User: The target is an Arm DNA-binding domain-containing protein from Gammaproteobacteria.

Target sequence: MPLSDTAARQAKFTGKQQKLSDEKGLFLLITSSGKYWRLKFRFGGKEKVLALGVYPEVSLKDARVKREEARRLMASIQVLPESRAR

Starting nanobody, numbered sequentially: QVQLVETGGGLVQAGGSLRLSCAASGRTSIINAMAWFRQAPGTEREFVALIKWNGGTDYADSVKGRFVISRDNDKNMAYLQMNSLKSEDTAIYYCGASVGTDDEFLRYPLFYQYWGQGTQVTVSS

Structure prediction before any mutation:
């Protein structure tokens, strides 16, 4: 279920970190220090997290644009894995 | 929010040295890494060096052994000591700060949320 701008604006830290999910791995992380756009994706068989910005400096619309840029970059560097063992 | 200001750029002869400084101000406690990138005309912004909050560093192959990144945690400063400069090091150098990207992706400028205005480094023959 996609995140709404209203939900992003109204979310408050309640003593525990909270994630408000959008689509395609984008979520807003609610912490005591602020609200942070994160992108969750799989890379090399592991889940990884990218920082895309800080709400409201980066709007929901802009975070979605950054998500698409990050997804394209990740696709371009996820070539067949020839280095593995470590 | 975080502001970054670079200083220390200039004109230097090949073989010479420069030291760049990046001062961070504002909510600096959210920064997990600081880095230097550079951009020459007609190119994309290229990774140079990074330093993580825990002190770990990484370098582009083209600068290893010549450049040293360091950090003063008390002053929220990052430094780039550039030695044995070459004409191909000529570029605008940008300081960037990241707020939560996993280590293996810190070489990509897309994952830096805060940037300085850049400082020109020109290496003459």
């Amino acid at each position: 279920m996609p995140l709404s701008d209203t939900a992003a604006r109204q979310a408050k830290f309640t003593g525990k970190q909270q994630k408000l999910s959008d689509e395609k791995g984008l979520f807003l992380l609610i912490t005591s220090s602020g609200k942070y756009w994160r992108l969750k994706f799989r890379f090399g068989g592991k889940e990884k997290v990218l920082a895309l910005g800080v709400y409201p400096e980066v709007s929901l619309k802009d975070a979605r644009v950054k998500r698409e840029e990050a997804r394209r970059l990740m696709a371009s560097i996820q070539v067949l894995p020839e280095s593995r063992a470590r | 929010q975080v502001q970054l200001v670079e200083t220390g750029g200039g004109l230097v002869q090949a073989g010479g040295s420069l030291r760049l400084s990046c001062a961070a101000s504002g909510r600096t406690s959210i920064i997990n890494a600081m880095a230097w990138f550079r951009q020459a005309p007609g190119t994309e912004r290229e990774f140079v060096a990074l330093i993580k909050w825990n002190g770990g560093t990484d370098y582009a192959d083209s600068v290893k052994g010549r450049f040293v990144i360091s950090r003063d945690n008390d002053k929220n400063m990052a430094y780039l000591q550039m030695n044995s400069l070459k004409s191909e090091d000529t570029a605008i150098y940008y300081c960037g700060a990241s707020v939560g990207t996993d280590d293996e992706f810190l070489r990509y400028p897309l994952f830096y949320q805060y940037w300085g205005q850049g400082t020109q480094v020109t290496v003459s023959s």

Expert: All structures and binding outcomes here are computed predictions, not experimental measurements.

User: The nanobody's Trp53, in CDR2, has no steady contact with the target. What does Trp53Arg do?

Expert: Predicted binding is essentially unchanged. Arginine finds no lasting partner either, probably because the position lies outside the interface. The parent sequence keeps Trp53.

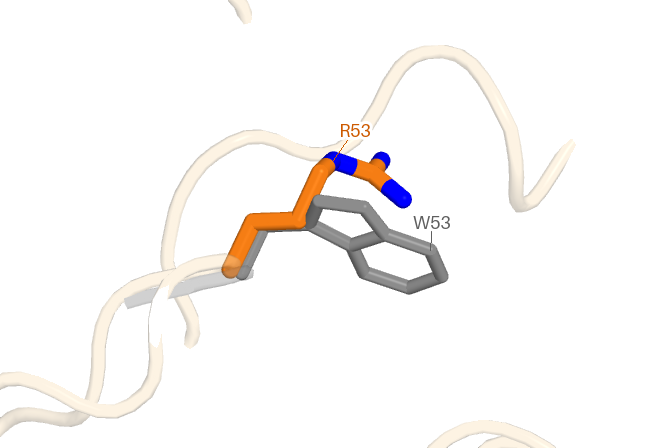
Trp53Arg, with the old side chain gray and the new one orange; target residues, blue in close-ups, are too distant to appear. Here and below, any dashes link polar atoms that lie close in one sampled model; the text goes by what most predictions agree on, which may be fewer bonds.

User: In CDR3, Val99 hydrogen-bonds through its backbone to the target's Arg38. How does Val99Trp fare?

Expert: This mutant underperforms in silico and is set aside. It cannot be placed reliably on the target, perhaps because the broad, rigid indole does not fit here.

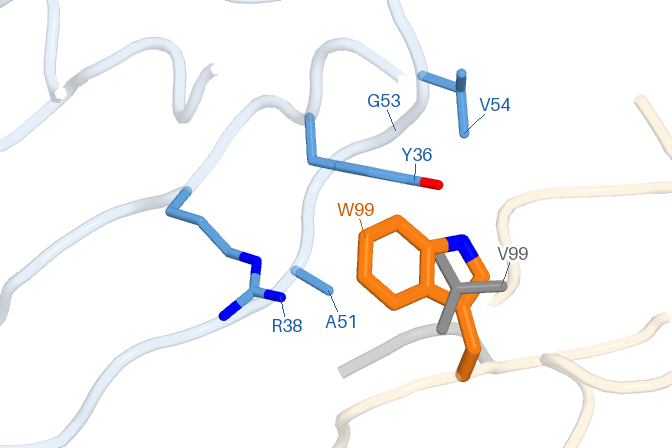
Val99Trp beside target Tyr36, Arg38, Ala51, Gly53 and Val54.

User: What about Phe105Tyr + Phe111Tyr in CDR3? Phe105 sits against target Phe41, Phe43, Lys48, Leu50 and Met74, and Phe111 against target Leu50, Leu52, Ala70, Leu73 and Met74.

Expert: That is a large predicted loss, with no dependable binding geometry. Burying a hydroxyl on this mostly hydrophobic surface is probably costly, though either edit could be responsible. Both phenylalanines stay.

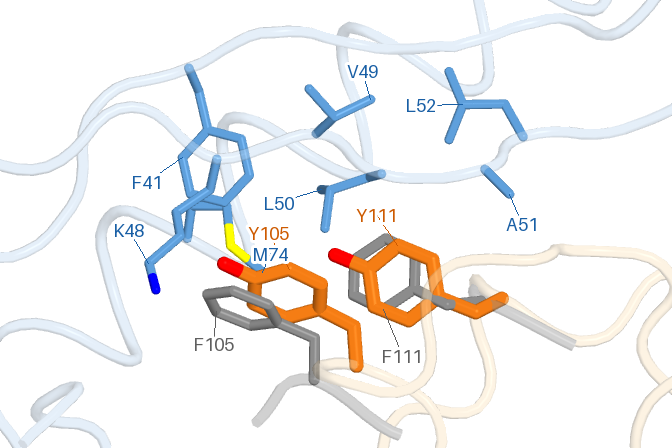
Phe105Tyr + Phe111Tyr among target residues including Phe41, Lys48, Leu50, Leu52 and Met74.

User: Tyr114, in CDR3, rests against the target's Glu57 and hydrogen-bonds to it. What happens with Tyr114Ser?

Expert: The edit is expected to reduce affinity, so Tyr114 stays. The mutant's placement is uncertain, but serine is probably too short to replace the ring's packing or hold its hydroxyl in the same spot.

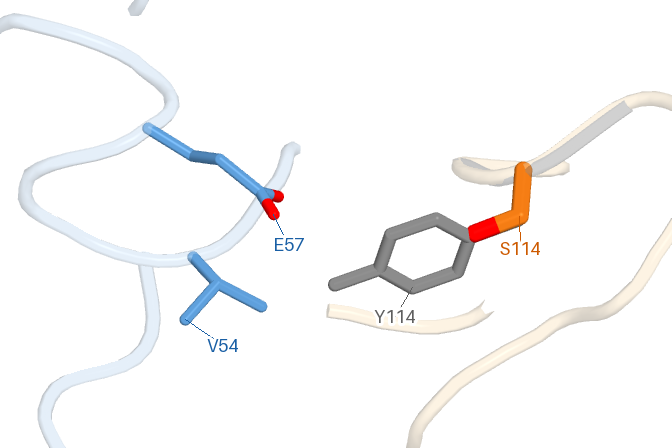
Tyr114Ser overlaid on the parent's pose, near target Val54 and Glu57.

User: In CDR3, Gly100 only grazes target Arg38, Val49 and Ala51, while Leu110 leans on target Glu69 and Ala70. And Gly100Ser + Leu110Trp?

Expert: Predicted binding is much weaker, and no trustworthy complex emerges. Tryptophan may crowd the target's helix, but its effect cannot be separated from serine's. Neither edit is kept.

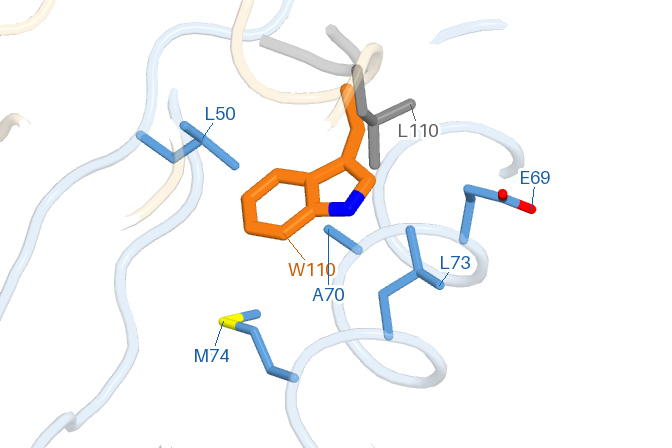
Leu110Trp beside target Leu50, Glu69, Ala70, Leu73 and Met74.

User: How about Leu110Ser + Gln113Ser? Leu110 meets that helix, while CDR3's Gln113 hydrogen-bonds to the backbone of target Ala51 and lies along Ala51, Leu52 and Gly53.

Expert: The pair is predicted to diminish binding sharply and is dropped. Its contacts are unresolved. The short serines plausibly give up nonpolar packing on the helix, the reach to the strand's backbone, or both.

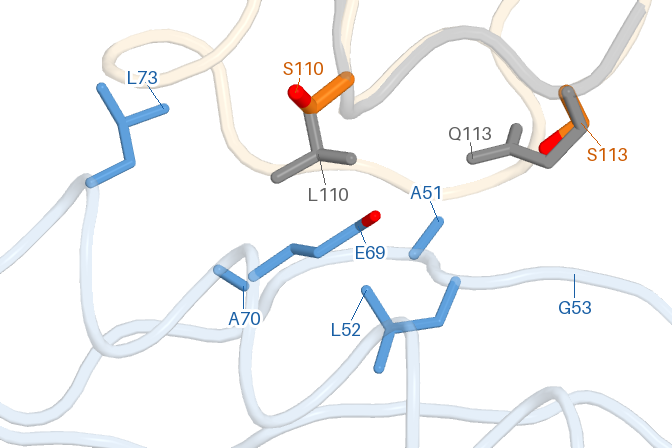
Leu110Ser + Gln113Ser overlaid on the parent's pose, with target Ala51, Leu52, Gly53, Glu69, Ala70 and Leu73.

User: CDR3's Tyr108 lies against Leu73 and Ile77 on the target's helix. What does Tyr108Asn do?

Expert: It underperforms by a wide margin in silico, with no clear docking position. A small polar amide likely cannot cover those hydrophobic side chains as a ring does. Tyr108 stays.

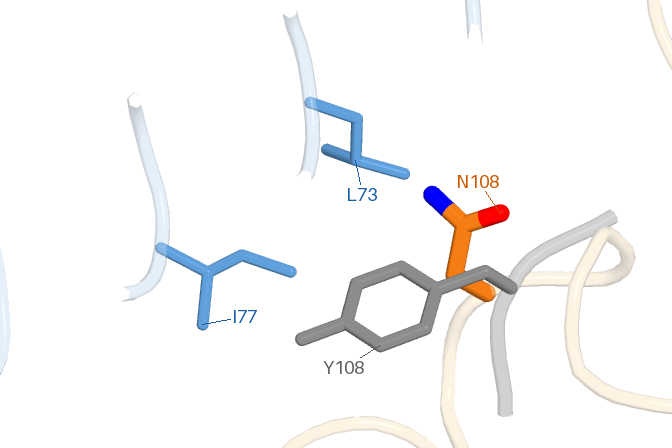
Tyr108Asn next to target Leu73 and Ile77.

User: Gly100 makes only glancing contact around target Ala51. What about Gly100Asn?

Expert: This edit is predicted to boost binding and joins the parent sequence. Asn100 nestles against target Leu50 and Ala51 and hydrogen-bonds to the Ala51 backbone, which probably explains the gain, since an amide suits a strand's exposed backbone groups.

Elsewhere, the binder's Gln1 gains a hydrogen bond to target Tyr36, its Asp102 a salt bridge to target Lys48, and its Glu104 contact with target Phe43. In exchange, its Arg27 lets go of target Ser33, and its Thr101 of target Leu50 and Ala51.

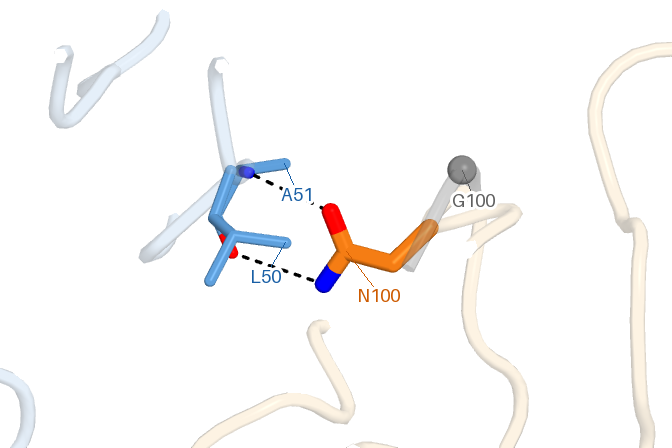
Gly100Asn near target Leu50 and Ala51, with the old binder overlaid on the new pose.

User: Lys52, in CDR2, has no consistent target partner. Does Lys52Leu matter?

Expert: The mutant performs about the same in silico. Leucine makes no steady contact either, which likely explains the indifference. The parent sequence retains Lys52.

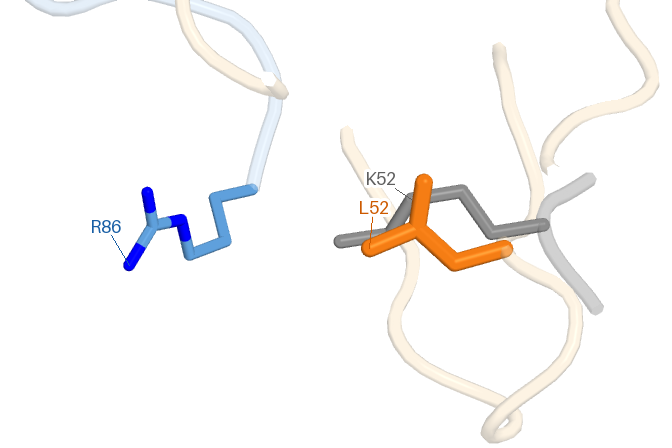
Lys52Leu with target Arg86.

User: The binder's Leu110 now touches target Lys66, Glu69 and Ala70. What about Leu110Lys?

Expert: A steep predicted loss follows, so Leu110 stays. No reliable arrangement is found. Although target Glu69 offers an opposite charge, the site seems to prefer leucine's nonpolar shape, and target Lys66 may repel another lysine.

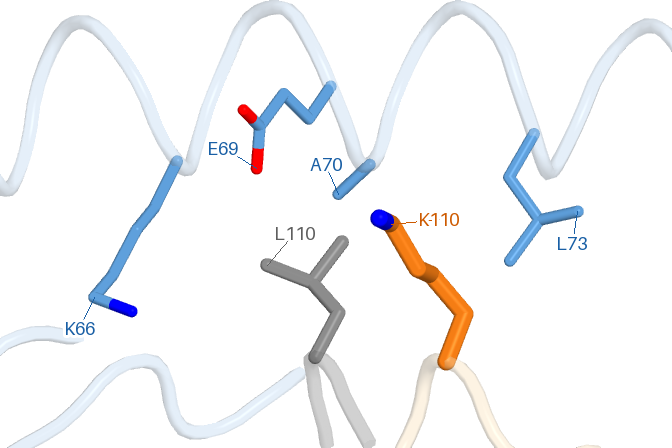
Leu110Lys beside target Lys66, Glu69, Ala70 and Leu73.

User: The binder's Asn100 and Gln113 both touch target Ala51 and hydrogen-bond to its backbone, and Asn100 also meets target Leu50. How does Asn100Leu + Gln113Tyr do?

Expert: It is expected to reduce affinity greatly and is not kept. Its binding geometry is unclear. Leucine's side chain cannot hydrogen-bond and tyrosine is shaped quite unlike glutamine, so either could loosen the hold on the strand.

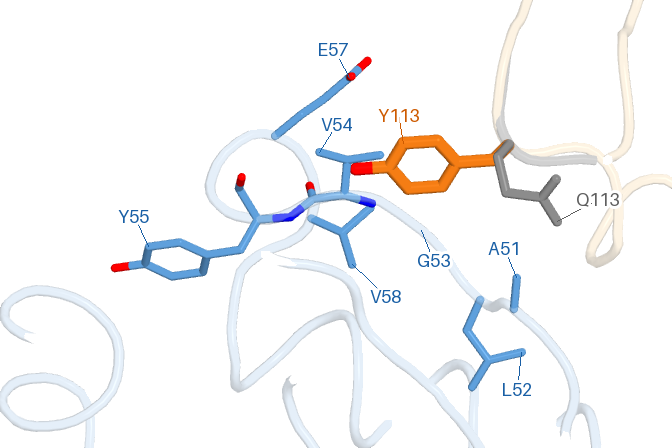
Gln113Tyr overlaid on the parent's pose, near target residues including Ala51, Leu52 and Gly53.

User: And Asn100Gln + Phe111Arg? Asn100 holds that same strand, while Phe111 contacts target Leu50, Leu52, Ala70 and Leu73.

Expert: Predicted binding is weaker, and the parent sequence stands. Gln100 still meets target Leu50 and Ala51 and hydrogen-bonds to the backbone of Val49 and Ala51, but Arg111 merely brushes target Leu50. The binder shifts, and among other changes its Asp102 loses the salt bridge to target Lys48. Lost hydrophobic packing at position 111 seems the likelier cause, though neither edit is tested alone.

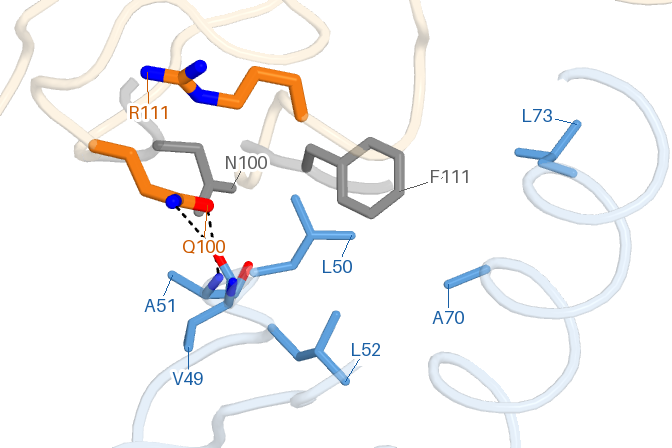
Asn100Gln + Phe111Arg among target Val49, Leu50, Ala51, Leu52, Ala70 and Leu73.

User: The binder's Val99 now just skims target Ala51, and its Thr101 has no stable contact. What does Val99Met + Thr101Ser do?

Expert: This mutant far outperforms the parent sequence in silico and replaces it. Met99 spreads across target Tyr36, Ala51, Gly53 and Val54, while Ser101 has no steady partner. The binder's Gln1 moves from target Tyr36 to Glu57, and its Arg27 regains the bond to target Ser33.

Flexible methionine may fill a space that valine cannot reach and rigid tryptophan fits poorly. The edits arrive together, however, so serine may contribute too.

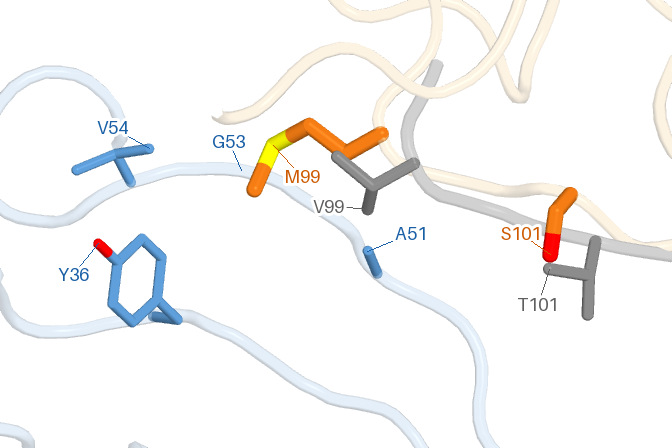
Val99Met + Thr101Ser with target Tyr36, Ala51, Gly53 and Val54.

User: The binder's Asn100 still touches target Ala51 and bonds to its backbone. What happens with Asn100Gly?

Expert: The reversal is predicted to diminish binding, so Asn100 stays. Glycine scarcely reaches target Ala51, and the binder's Met99 loses that contact as well. Asparagine may both supply a hydrogen bond and steady its neighbor.

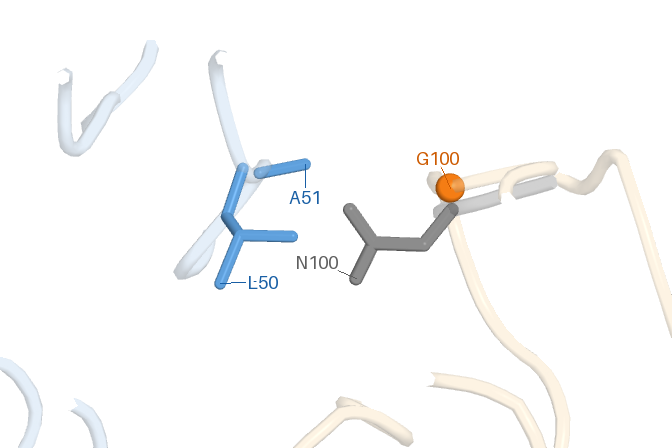
Asn100Gly beside target Leu50 and Ala51.

User: Starting from the same contacts with target Ala51, what about Asn100Thr?

Expert: It brings a predicted loss and is not adopted. Thr100 only grazes target Leu50 and Ala51, and the binder's Met99 again parts from Ala51. Threonine can hydrogen-bond, but its shorter, branched side chain probably lacks the reach.

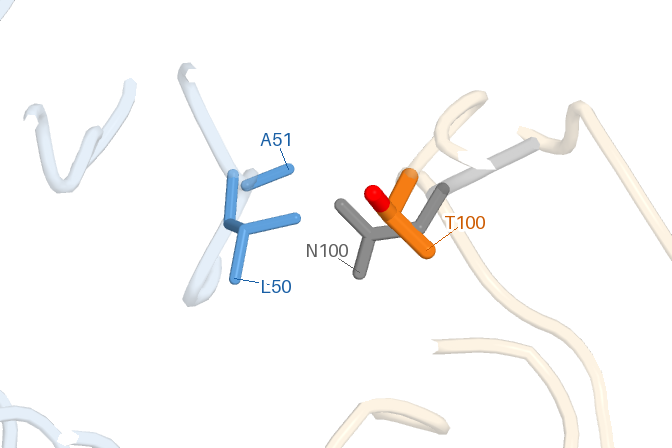
Asn100Thr beside target Leu50 and Ala51.

User: With the binder's Asn100 bonded to target Ala51 and its Tyr114 to target Glu57, how does Asn100Met + Tyr114Arg fare?

Expert: Predicted binding is far weaker, and neither edit is kept. The complex is too uncertain to show why. Methionine lacks asparagine's amide, and arginine may not replace tyrosine's packing despite its complementary charge.

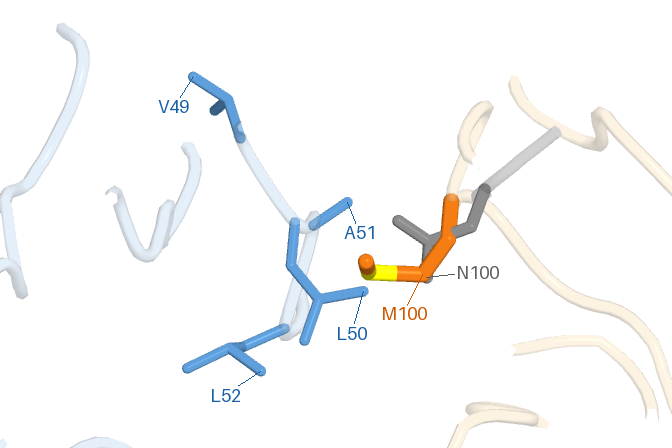
Asn100Met overlaid on the parent's pose, near target Val49, Leu50, Ala51 and Leu52.

User: Which design is best overall, and what does this target want from a binder?

Expert: The best carries Val99Met + Gly100Asn + Thr101Ser, and its predicted binding is far stronger than the starting nanobody's.

Final sequence: QVQLVETGGGLVQAGGSLRLSCAASGRTSIINAMAWFRQAPGTEREFVALIKWNGGTDYADSVKGRFVISRDNDKNMAYLQMNSLKSEDTAIYYCGASMNSDDEFLRYPLFYQYWGQGTQVTVSS

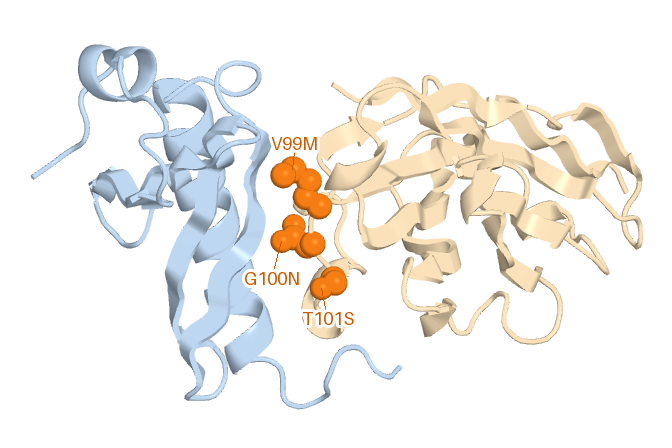
The whole final complex, with the target pale blue, the binder pale orange and the side chains that differ from the start as orange spheres.

The predictions favor an interface carried by CDR3. Phe105 and Phe111 cover the hydrophobic surface between the target's strands and helix, while aromatic Tyr108 and medium-sized, nonpolar Leu110 lie on the helix. The amides of Asn100 and Gln113 bond to the backbone of target Ala51, and flexible Met99, tested only alongside Ser101, packs beside them. Acidic Asp102 and Glu104 pair with target Lys48, and Tyr114 offers a ring and a hydrogen bond to target Glu57.

On the binder, the predictions disfavor tryptophan at 99, glycine or threonine at 100, small polar residues at 108 or 114, and lysine at 110. Paired edits also caution against adding polarity at 105 and 111 or replacing Gln113. The CDR2 edits at 52 and 53 make little predicted difference.